# A nanobody against a 2Fe-2S ferredoxin-type domain: substitutions at the interface

The target is a 2Fe-2S ferredoxin-type domain-containing protein.

Target sequence, numbered sequentially from its first residue: MSDINISIIDRAGVTHSIVAPTDMSMNLMEIIRSYELAEEGTIGVCGGMAMCASCQVYVLEGAEKLHSMEDEEDAMLAEAYHVKDNSRLGCQIHITEELEGLAVEIAPYP

Starting nanobody, numbered the same way along its own chain: QVQLQESGGGLVQPGGSLRLSCIASGRTDIVPAMGWFRQVPGKERTFVSGIRLRNDKTYYVNSVKGRFTISRDRAKNTVYLQMNSLKPEDTAVYYCAALGKGGYDFYWGQGTQVTVSS

Modelled complex:
């Protein structure tokens, strides 16, 4: 079982170095929630269904390692506040060994 | 702002059916999605089903797929949740939700109790 290291900048601008498991079928939104890197009720509100923007992150490093954005994610981001060219929905980023070194910043709320 | 009014909850035996309704009013023209959440006492409110209003694409948590169907009547600004093959585990307060502009906040209804019991 390989864990990976990922870097997450929270909404207060603090950088966290997270050791994330790759064998628990977790996504990045679930990592953010489990490490309490965002205020309760402000992250992953739709439960990871790509129906809200509350898990939006900006990919700072490792974007080339991510799968292509699915239609549902793209459609949600097209309607979302705070969207940037490097926006992804954290619930659509599944934690795998290939994502070692991923760096993201949590988008503002709201 | 958006106001939501649920109806259709009640007591039903296992295997039974209920249809929940949610009438939306106010600034509904800017709502990108609506759906249903449920809450059991002592636990967080959890997503059940949703519908994207621009294209009517529907979403379900795995535990309700094949049993629940979300739909809507555009002319009445009403979203429905048809709940079939109900189980005791489905017992909860069901809340209608409307996603706010920008995709971050939900507007909530008052909740309607669904009880599945012998």
């Amino acid at each position: 079982m390989s864990d990976i290291n990922i870097s997450i900048i929270d909404r207060a601008g603090v950088t966290h170095s997270i050791v994330a498991p790759t064998d628990m079928s977790m996504n990045l939104m679930e990592i953010i929630r489990s490490y309490e890197l965002a205020e309760e009720g402000t992250i992953g509100v739709c439960g990871g269904m790509a129906m809200c923007a509350s898990c939006q992150v900006y990919v700072l490093e490792g974007a080339e390692k991510l799968h292509s954005m699915e239609d549902e994610e793209d459609a949600m981001l097209a309607e979302a506040y705070h969207v940037k060219d490097n926006s992804r929905l954290g619930c659509q980023i599944h934690i795998t060994e290939e994502l070692e070194g991923l760096a993201v910043e949590i988008a503002p709320y709201p | 702002q958006v106001q939501l009014q649920e109806s259709g909850g009640g007591l039903v035996q296992p295997g039974g059916s209920l249809r929940l309704s949610c009438i939306a009013s106010g600034r509904t023209d800017i709502v990108p999605a609506m759906g249903w959440f449920r809450q059991v006492p002592g636990k967080e409110r959890t997503f059940v089903s949703g519908i994207r209003l621009r294209n009517d694409k529907t979403y379900y948590v795995n535990s309700v797929k094949g049993r629940f169907t979300i739909s809507r009547d555009r002319a009445k600004n009403t979203v429905y949740l048809q709940m079939n093959s109900l189980k005791p585990e489905d017992t909860a307060v069901y809340y209608c939700a409307a996603l706010g502009k920008g995709g971050y906040d939900f507007y909530w209804g008052q909740g309607t109790q669904v009880t599945v019991s012998s």

Every structure, contact and binding effect described here is computed by models; none has been measured at the bench.

## D105->L and F106->W

Both positions lie in CDR3. In the starting design, binder D105 hydrogen-bonds to target Y109, and its neighbour F106 packs against target V45 and C52. This round replaces the acid with a leucine and the phenylalanine with a larger aromatic.

The pair is predicted to strengthen binding, by a plain margin, and becomes the baseline. L105 gives up the hydrogen bond but packs against target Y109 and P110, while W106 keeps the contacts with V45 and C52. The likely reason is a better apolar match to this patch, though the round cannot divide the credit between the two substitutions.

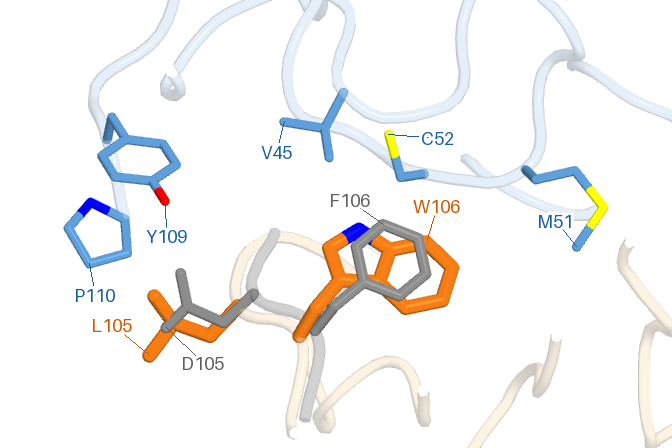
Close-up of D105->L and F106->W, with the old side chains gray, the new ones orange and target residues V45, M51, C52, Y109 and P110 blue. These views use one predicted model apiece and draw its polar contacts as dashes; the discussion ignores those that don't recur across predictions.

## I30->S

Binder I30 sits in CDR1 and makes no steady contact with the target. Serine is smaller and polar.

The substitution is expected to be neutral, and the baseline stays as it is. S30 touches nothing on the target either, which fits the result. Binder Y59 loses its packing on target M49 in this model, with no visible effect on the ranking.

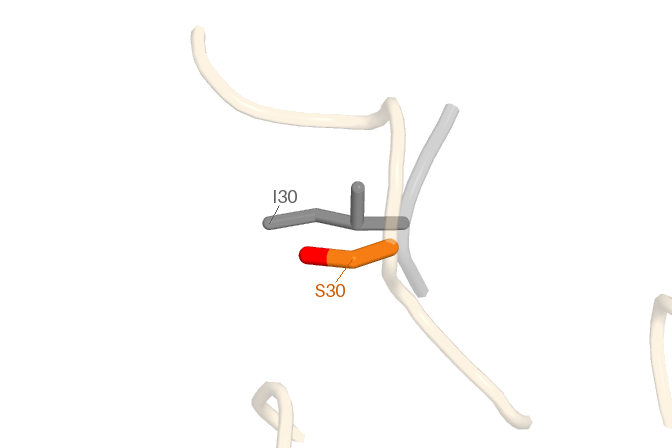
Close-up of I30->S, where no target residue is close enough to be drawn.

## Y104->F

Binder Y104, in CDR3, has the broadest set of contacts in the interface. Its ring packs against target A53, S54, Y81, H82, Y109 and P110, and its side chain hydrogen-bonds to target Q56 and to the backbone of A53. Phenylalanine keeps the ring and removes only the hydroxyl.

This change is predicted to be harmful, and by a large margin, so it is not carried forward. F104 makes neither hydrogen bond and settles against target R11, T42, S54, Y109 and P110. The backbone pairing of binder G102 with target Y81 also disappears. Losing the one polar group on the ring probably accounts for much of this.

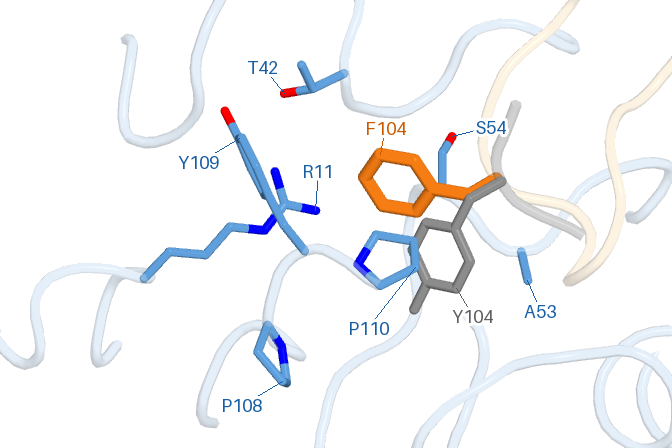
Close-up of Y104->F with target residues R11, T42, A53, S54, P108, Y109 and P110.

## G50->Y and G103->P

Binder G50, in CDR2, only grazes target M51. Binder G103, in CDR3, forms a backbone-to-backbone hydrogen bond with target A53. Here one glycine becomes a large aromatic and the other a proline.

The double variant is far inferior by the score, and the baseline stands. The model offers no reliable placement for Y50 or P103, so there are no new contacts to interpret. Both glycines gain bulk, which may be the problem, but the round does not show which substitution does the damage.

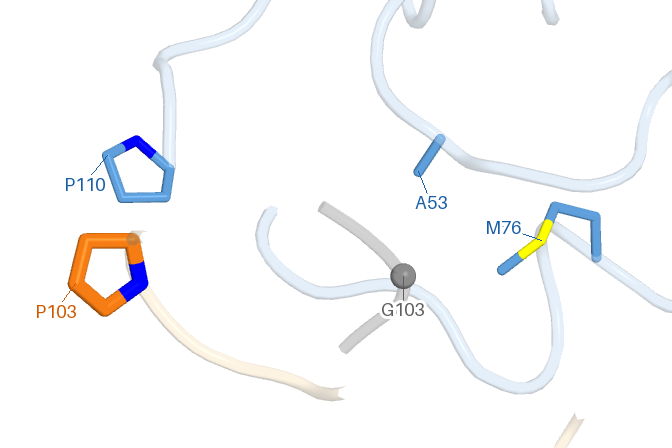
Close-up of G103->P, the variant laid onto the earlier design's pose, with target residues A53, M76 and P110.

## G103->D and Y104->Q

These neighbours in CDR3 both engage target A53: G103 through its backbone, Y104 through its side chain, which also reaches Q56 and packs widely. Aspartate adds a charge at the first position; glutamine keeps polarity at the second but has no aromatic ring.

Together they are expected to hurt binding severely, and the design is set aside. Neither new residue is placed with confidence. Loss of the Y104 ring is a plausible contributor, but the effects of the two substitutions remain entangled.

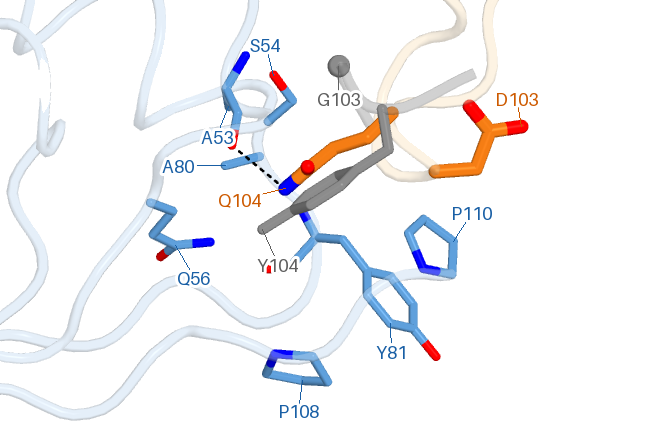
Close-up of G103->D and Y104->Q with target residues A53, S54, Q56, A80, Y81, P108 and P110.

## Y59->P and G100->A

Binder Y59, in CDR2, packs against target M49, M51 and E72. Binder G100, in CDR3, has no steady target contact. The round trades an aromatic for a compact proline and adds a methyl group at the glycine.

The combination is superior by the score, a plain gain, and is the new baseline. P59 retains M49 and M51 but not E72, A100 still touches nothing, and binder R52 now packs on target M51. These contacts do not clearly explain the improvement, and neither substitution can claim it alone.

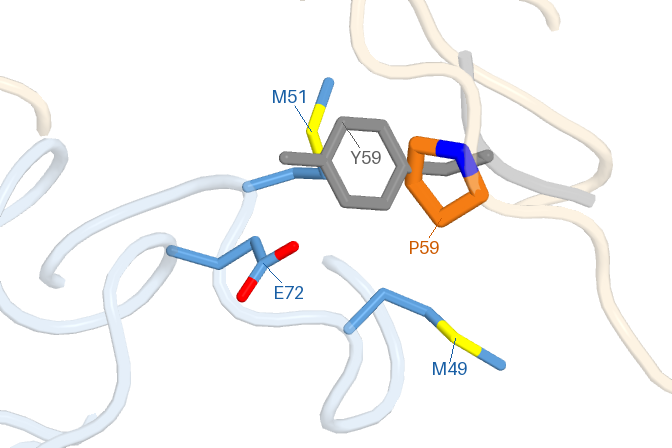
Close-up of Y59->P with target residues M49, M51 and E72.

## R52->W and K57->I

Two positive charges in CDR2 are removed at once. Binder R52 packs against target M51 and A75; binder K57 packs on target E72 and forms a salt bridge with it.

The round is predicted to weaken binding greatly, and the baseline is kept. This happens even though W52 packs on more of the target (M51, A75, M76 and E79) and I57 rests against D71 and E72. Extra apolar contact evidently does not compensate in the model. A likely reason is that this acidic part of the target favors positive charge, although the round does not separate the two positions.

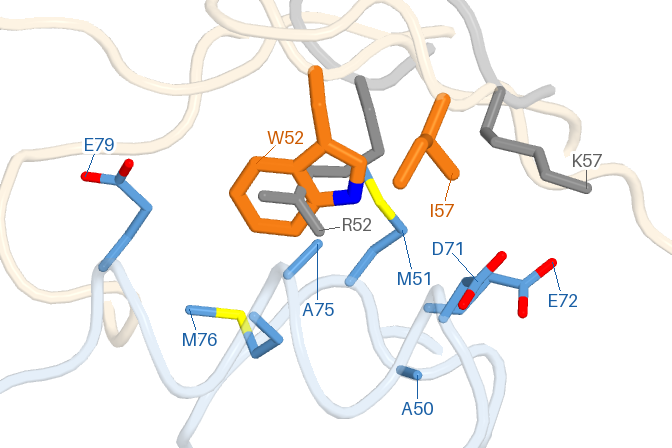
Close-up of R52->W and K57->I with target residues A50, M51, D71, E72, A75, M76 and E79.

## G103->P and Y104->S

Proline returns at binder G103, the backbone partner of target A53, this time beside a serine in place of Y104. Serine keeps a hydroxyl but is far smaller than tyrosine and has no ring.

The pair is expected to hurt, again by a wide margin, and is not adopted. The model cannot place either residue reliably. A small side chain at 104 cannot cover the surface that tyrosine does, which may explain part of the loss.

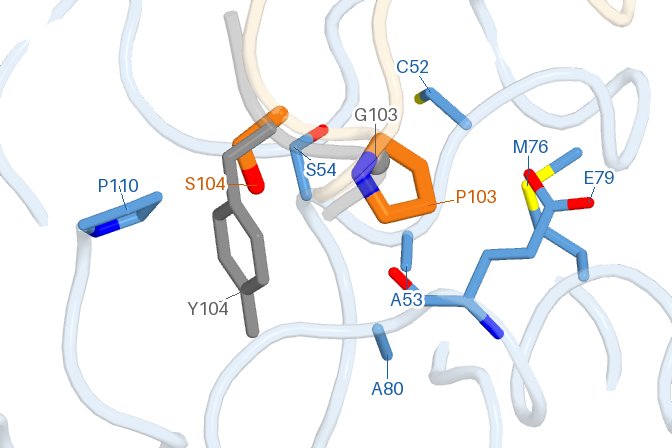
Close-up of G103->P and Y104->S with target residues C52, A53, S54, M76, E79, A80 and P110.

## R54->S and W106->F

Binder R54, in CDR2, forms a salt bridge with target E79. Binder W106, in CDR3, packs on target C52. The first substitution removes a charge; the second restores the aromatic of the starting design.

By the score the variant is level with the baseline, which does not change. S54 only grazes E79, and F106 packs on V45 and C52. Binder R52 gains a salt bridge with target E72 and packing on M76, while K57 loses its salt bridge with E72. One reading is that R52 takes over some of the charge pairing, leaving little net change.

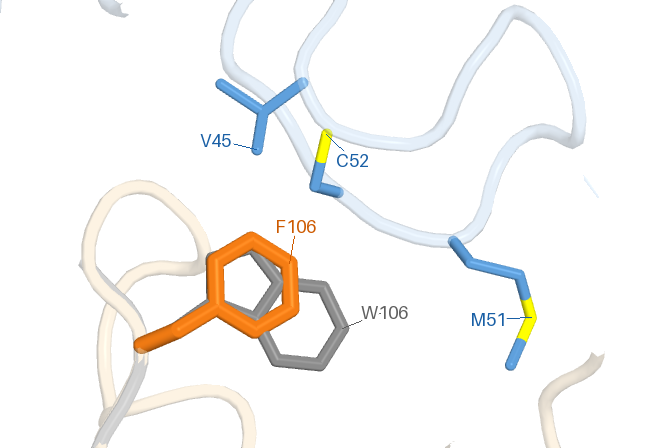
Close-up of W106->F with target residues V45, M51 and C52.

## G102->F and G103->N

Both CDR3 glycines pair with the target through their backbones, G102 with Y81 and G103 with A53. Each now receives a sizeable side chain.

The result is predicted to be harmful, and strongly so; the baseline holds. Yet the new residues are well occupied: F102 packs on target A80, Y81 and P110, while N103 keeps the backbone bond to A53, adds a side-chain hydrogen bond to the backbone of M76 and packs on M76. Meanwhile, binder Y104 loses its hydrogen bond to A53 and R54 its salt bridge with E79. Added bulk may disturb these neighbours, at a cost the new contacts do not repay.

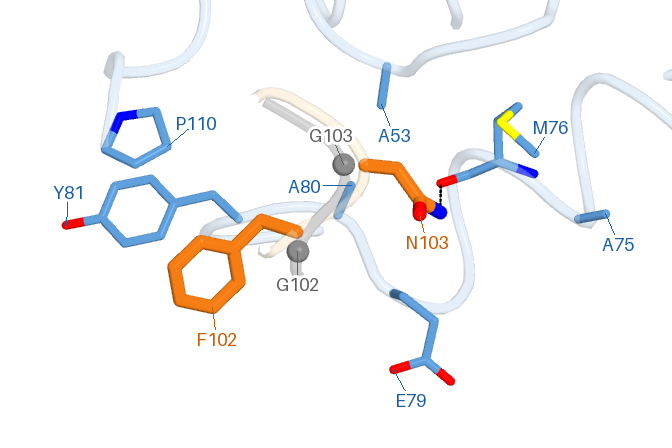
Close-up of G102->F and G103->N with target residues A53, A75, M76, E79, A80, Y81 and P110.

## G50->Y

Tyrosine is now tried by itself at binder G50, the CDR2 glycine that lightly touches target M51.

The single substitution is far inferior by the score, and the baseline remains. Again Y50 has no dependable placement. The large side chain is therefore enough to cause a severe predicted loss without any change at G103, probably because there is little room for it here.

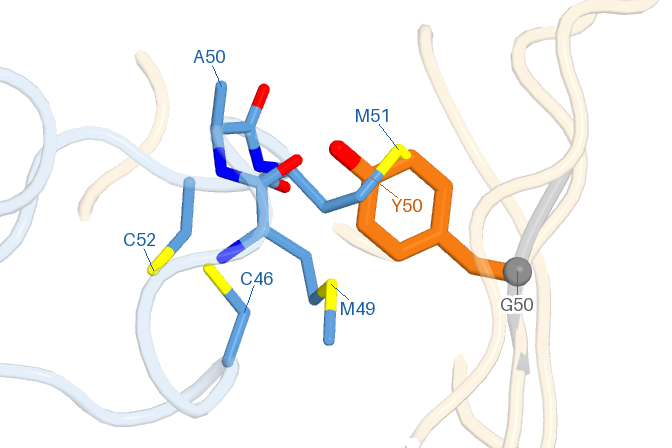
Close-up of G50->Y, the variant laid onto the earlier design's pose, with target residues C46, M49, A50, M51 and C52.

## P59->S and Y104->N

Binder P59 packs against target M49 and M51; binder Y104 holds its broad CDR3 site. Both are exchanged for small polar residues.

This round is expected to weaken binding by a large margin, so neither substitution is kept. S59 retains only M51. N104 hydrogen-bonds to the backbone of target S54 and packs on Y109 and P110, but loses Q56, A53, Y81 and H82. A small amide seems a poor stand-in for the aromatic ring, though P59->S may contribute too.

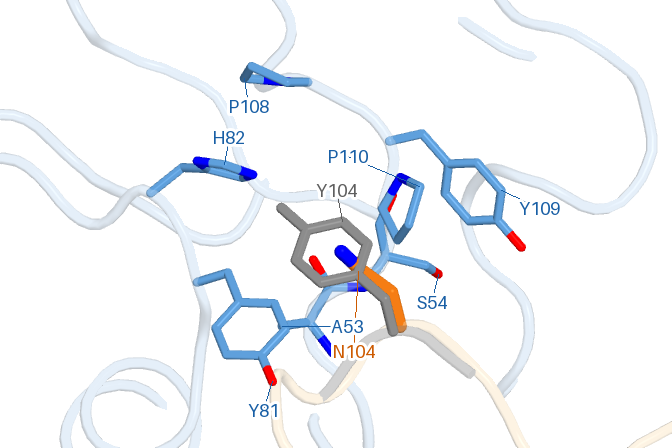
Close-up of Y104->N with target residues A53, S54, Y81, H82, P108, Y109 and P110.

## G50->E and L105->E

Two acids enter together, one at the CDR2 glycine near target M51 and one at binder L105, which packs on target P110.

The variant is predicted to be harmful, with a large effect, and the baseline is retained. Neither glutamate is placed with confidence. Charge suits an apolar contact such as L105 with P110 poorly, and G50 gains bulk as well; the two causes cannot be told apart.

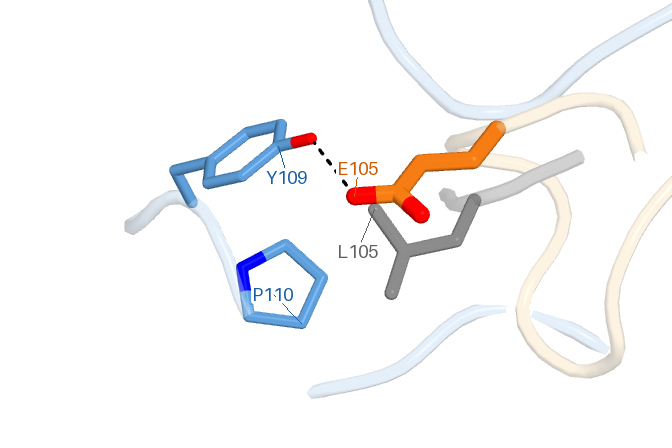
Close-up of L105->E with target residues Y109 and P110.

## R54->S

Serine replaces binder R54 alone, with W106 left in place. The arginine's contribution is its salt bridge with target E79.

The substitution is expected to help, plainly though not dramatically, and it becomes the baseline. S54 barely meets E79, but binder R52 gains a salt bridge with target E72 and packing on M76, and binder N55 hydrogen-bonds to E72. Removing one positive charge may leave R52 freer to pair with the acids.

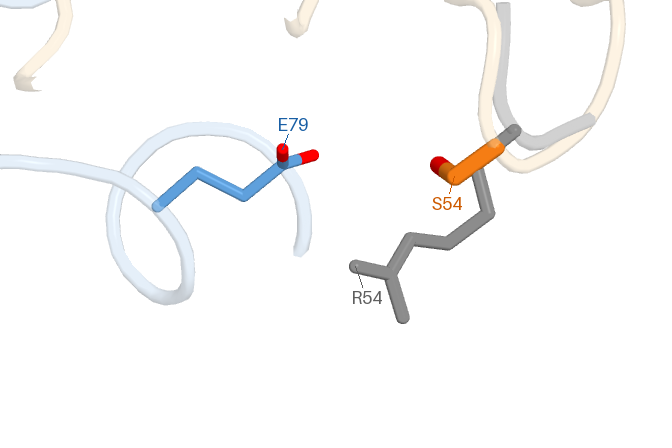
Close-up of R54->S with target residue E79.

## G50->S

Serine is the smallest side chain tried at binder G50, whose only target neighbour is M51.

It is inferior by the score, a clear loss but a milder one than with tyrosine, and the baseline stays. S50 still grazes M51, while binder F47 loses its packing on that same residue. Even modest bulk seems unwelcome here.

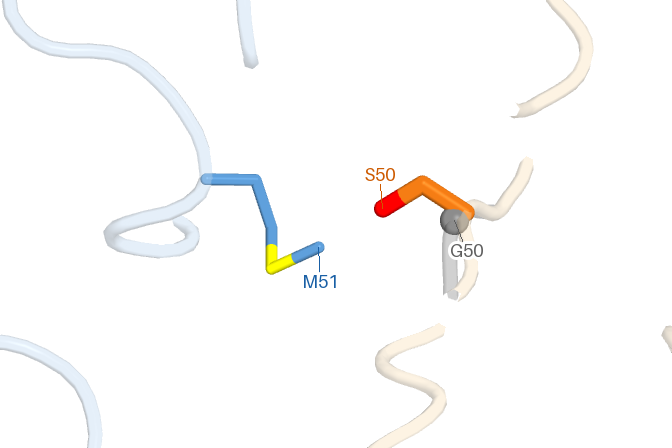
Close-up of G50->S with target residue M51.

## R52->I

Binder R52 now forms salt bridges with target E72 and E79, hydrogen-bonds through its side chain to the backbone of A50, and packs on M51, A75 and M76. Isoleucine can offer only apolar contact.

The change is predicted to weaken binding severely and is rejected. I52 packs on M51 and E72, and binder N55 loses its hydrogen bond to E72. With no other substitution present, the loss traces to position 52, most likely to the missing positive charge.

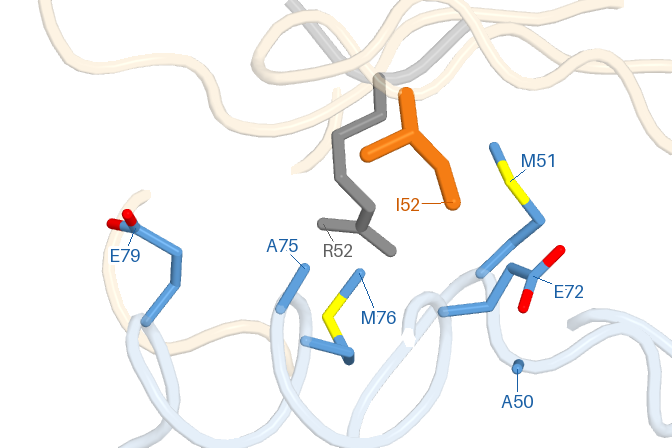
Close-up of R52->I with target residues A50, M51, E72, A75, M76 and E79.

## K57->P and G103->S

Binder K57 packs on target E72, and G103 keeps its backbone bond to A53. Proline removes the lysine's charge; serine adds a small polar side chain to the glycine.

The pair is expected to hurt binding badly, leaving the baseline untouched. Neither P57 nor S103 has a trustworthy position. Lost charge near E72 and added bulk at 103 are both possible reasons.

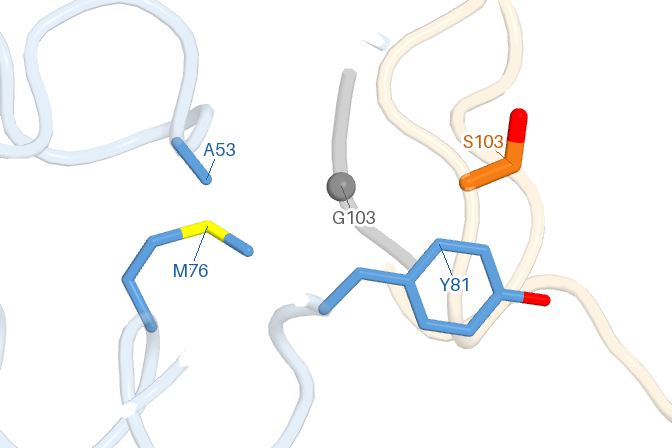
Close-up of G103->S, the variant laid onto the earlier design's pose, with target residues A53, M76 and Y81.

## L99->D

Binder L99, in CDR3, packs against target C52 and M76. Aspartate is of similar size but charged.

The substitution is far inferior by the score, and the baseline is unchanged. D99 cannot be placed reliably. A negative charge is a poor match for this apolar pocket of contacts, which probably explains the drop.

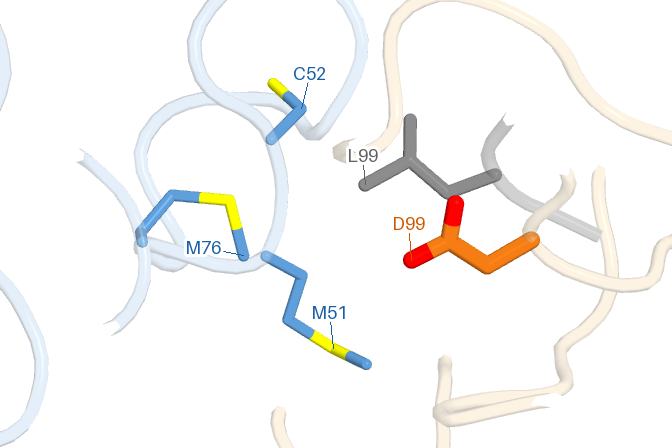
Close-up of L99->D with target residues M51, C52 and M76.

## P32->Y and R52->F

Binder P32, in CDR1, packs on target E79, close to where R52 makes its salt bridges. Both become aromatic.

The double variant is predicted to be harmful, by a large margin, and is not carried forward. Y32 gains packing on M76 beside E79, but F52 keeps only M51. Binder N55, P59 and L99 also lose contacts. The missing charge at 52 is a likely cause; the effect of Y32 on its own stays unknown.

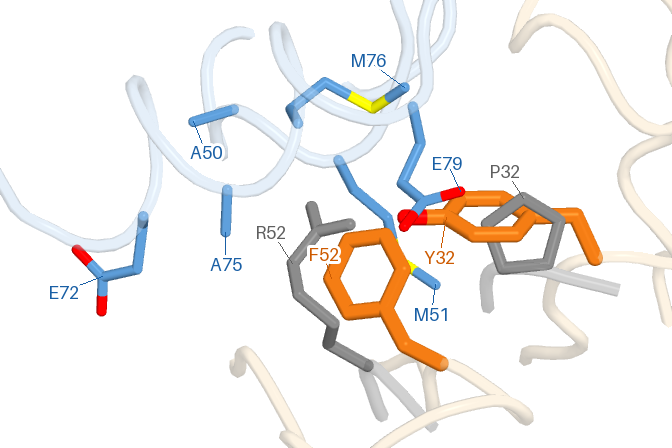
Close-up of P32->Y and R52->F with target residues A50, M51, E72, A75, M76 and E79.

## The final design

The best design carries D105->L, F106->W, Y59->P, G100->A and R54->S. It is predicted to bind far better than the starting nanobody, and the model is moderately confident in its interface.

Final nanobody: QVQLQESGGGLVQPGGSLRLSCIASGRTDIVPAMGWFRQVPGKERTFVSGIRLSNDKTPYVNSVKGRFTISRDRAKNTVYLQMNSLKPEDTAVYYCAALAKGGYLWYWGQGTQVTVSS

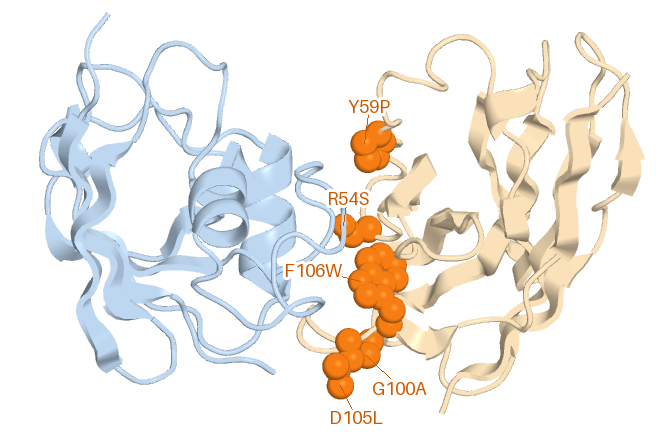
The whole final complex, target pale blue and binder pale orange, with the side chains that differ from the start as orange spheres.

## What this target wants from a binder

The predictions favor a long, positively charged side chain at binder position 52, facing target E72 and E79. Isoleucine fails there alone, and tryptophan and phenylalanine fail in pairs, even when they pack well. More positive charge is not automatically better, since serine is preferred to arginine at 54. K57 also sits by E72, but it was only replaced alongside other residues, so its own importance is uncertain.

Position 104 favors tyrosine, which combines an aromatic ring with a hydroxyl. Removing the hydroxyl alone is costly, and the pairs containing glutamine, serine or asparagine all fare far worse.

The loop around target C52, M76, Y109 and P110 favors apolar side chains. Leucine suits 99, where aspartate is strongly disfavored. Leucine at 105 and tryptophan at 106 improve the design together; phenylalanine at 106 may be slightly less good, judging from the two rounds with S54.

Glycine is favored at 50, where serine costs something and tyrosine a great deal. It also appears to matter at 103, although every replacement there came with a second substitution. Proline at 59 arrived in a successful pair, so its own share is unproven.

In short, the predictions favor keeping R52 and Y104, matching apolar surface with apolar side chains, and avoiding both bulk at the close-fitting glycine at 50 and acids in the apolar part of CDR3.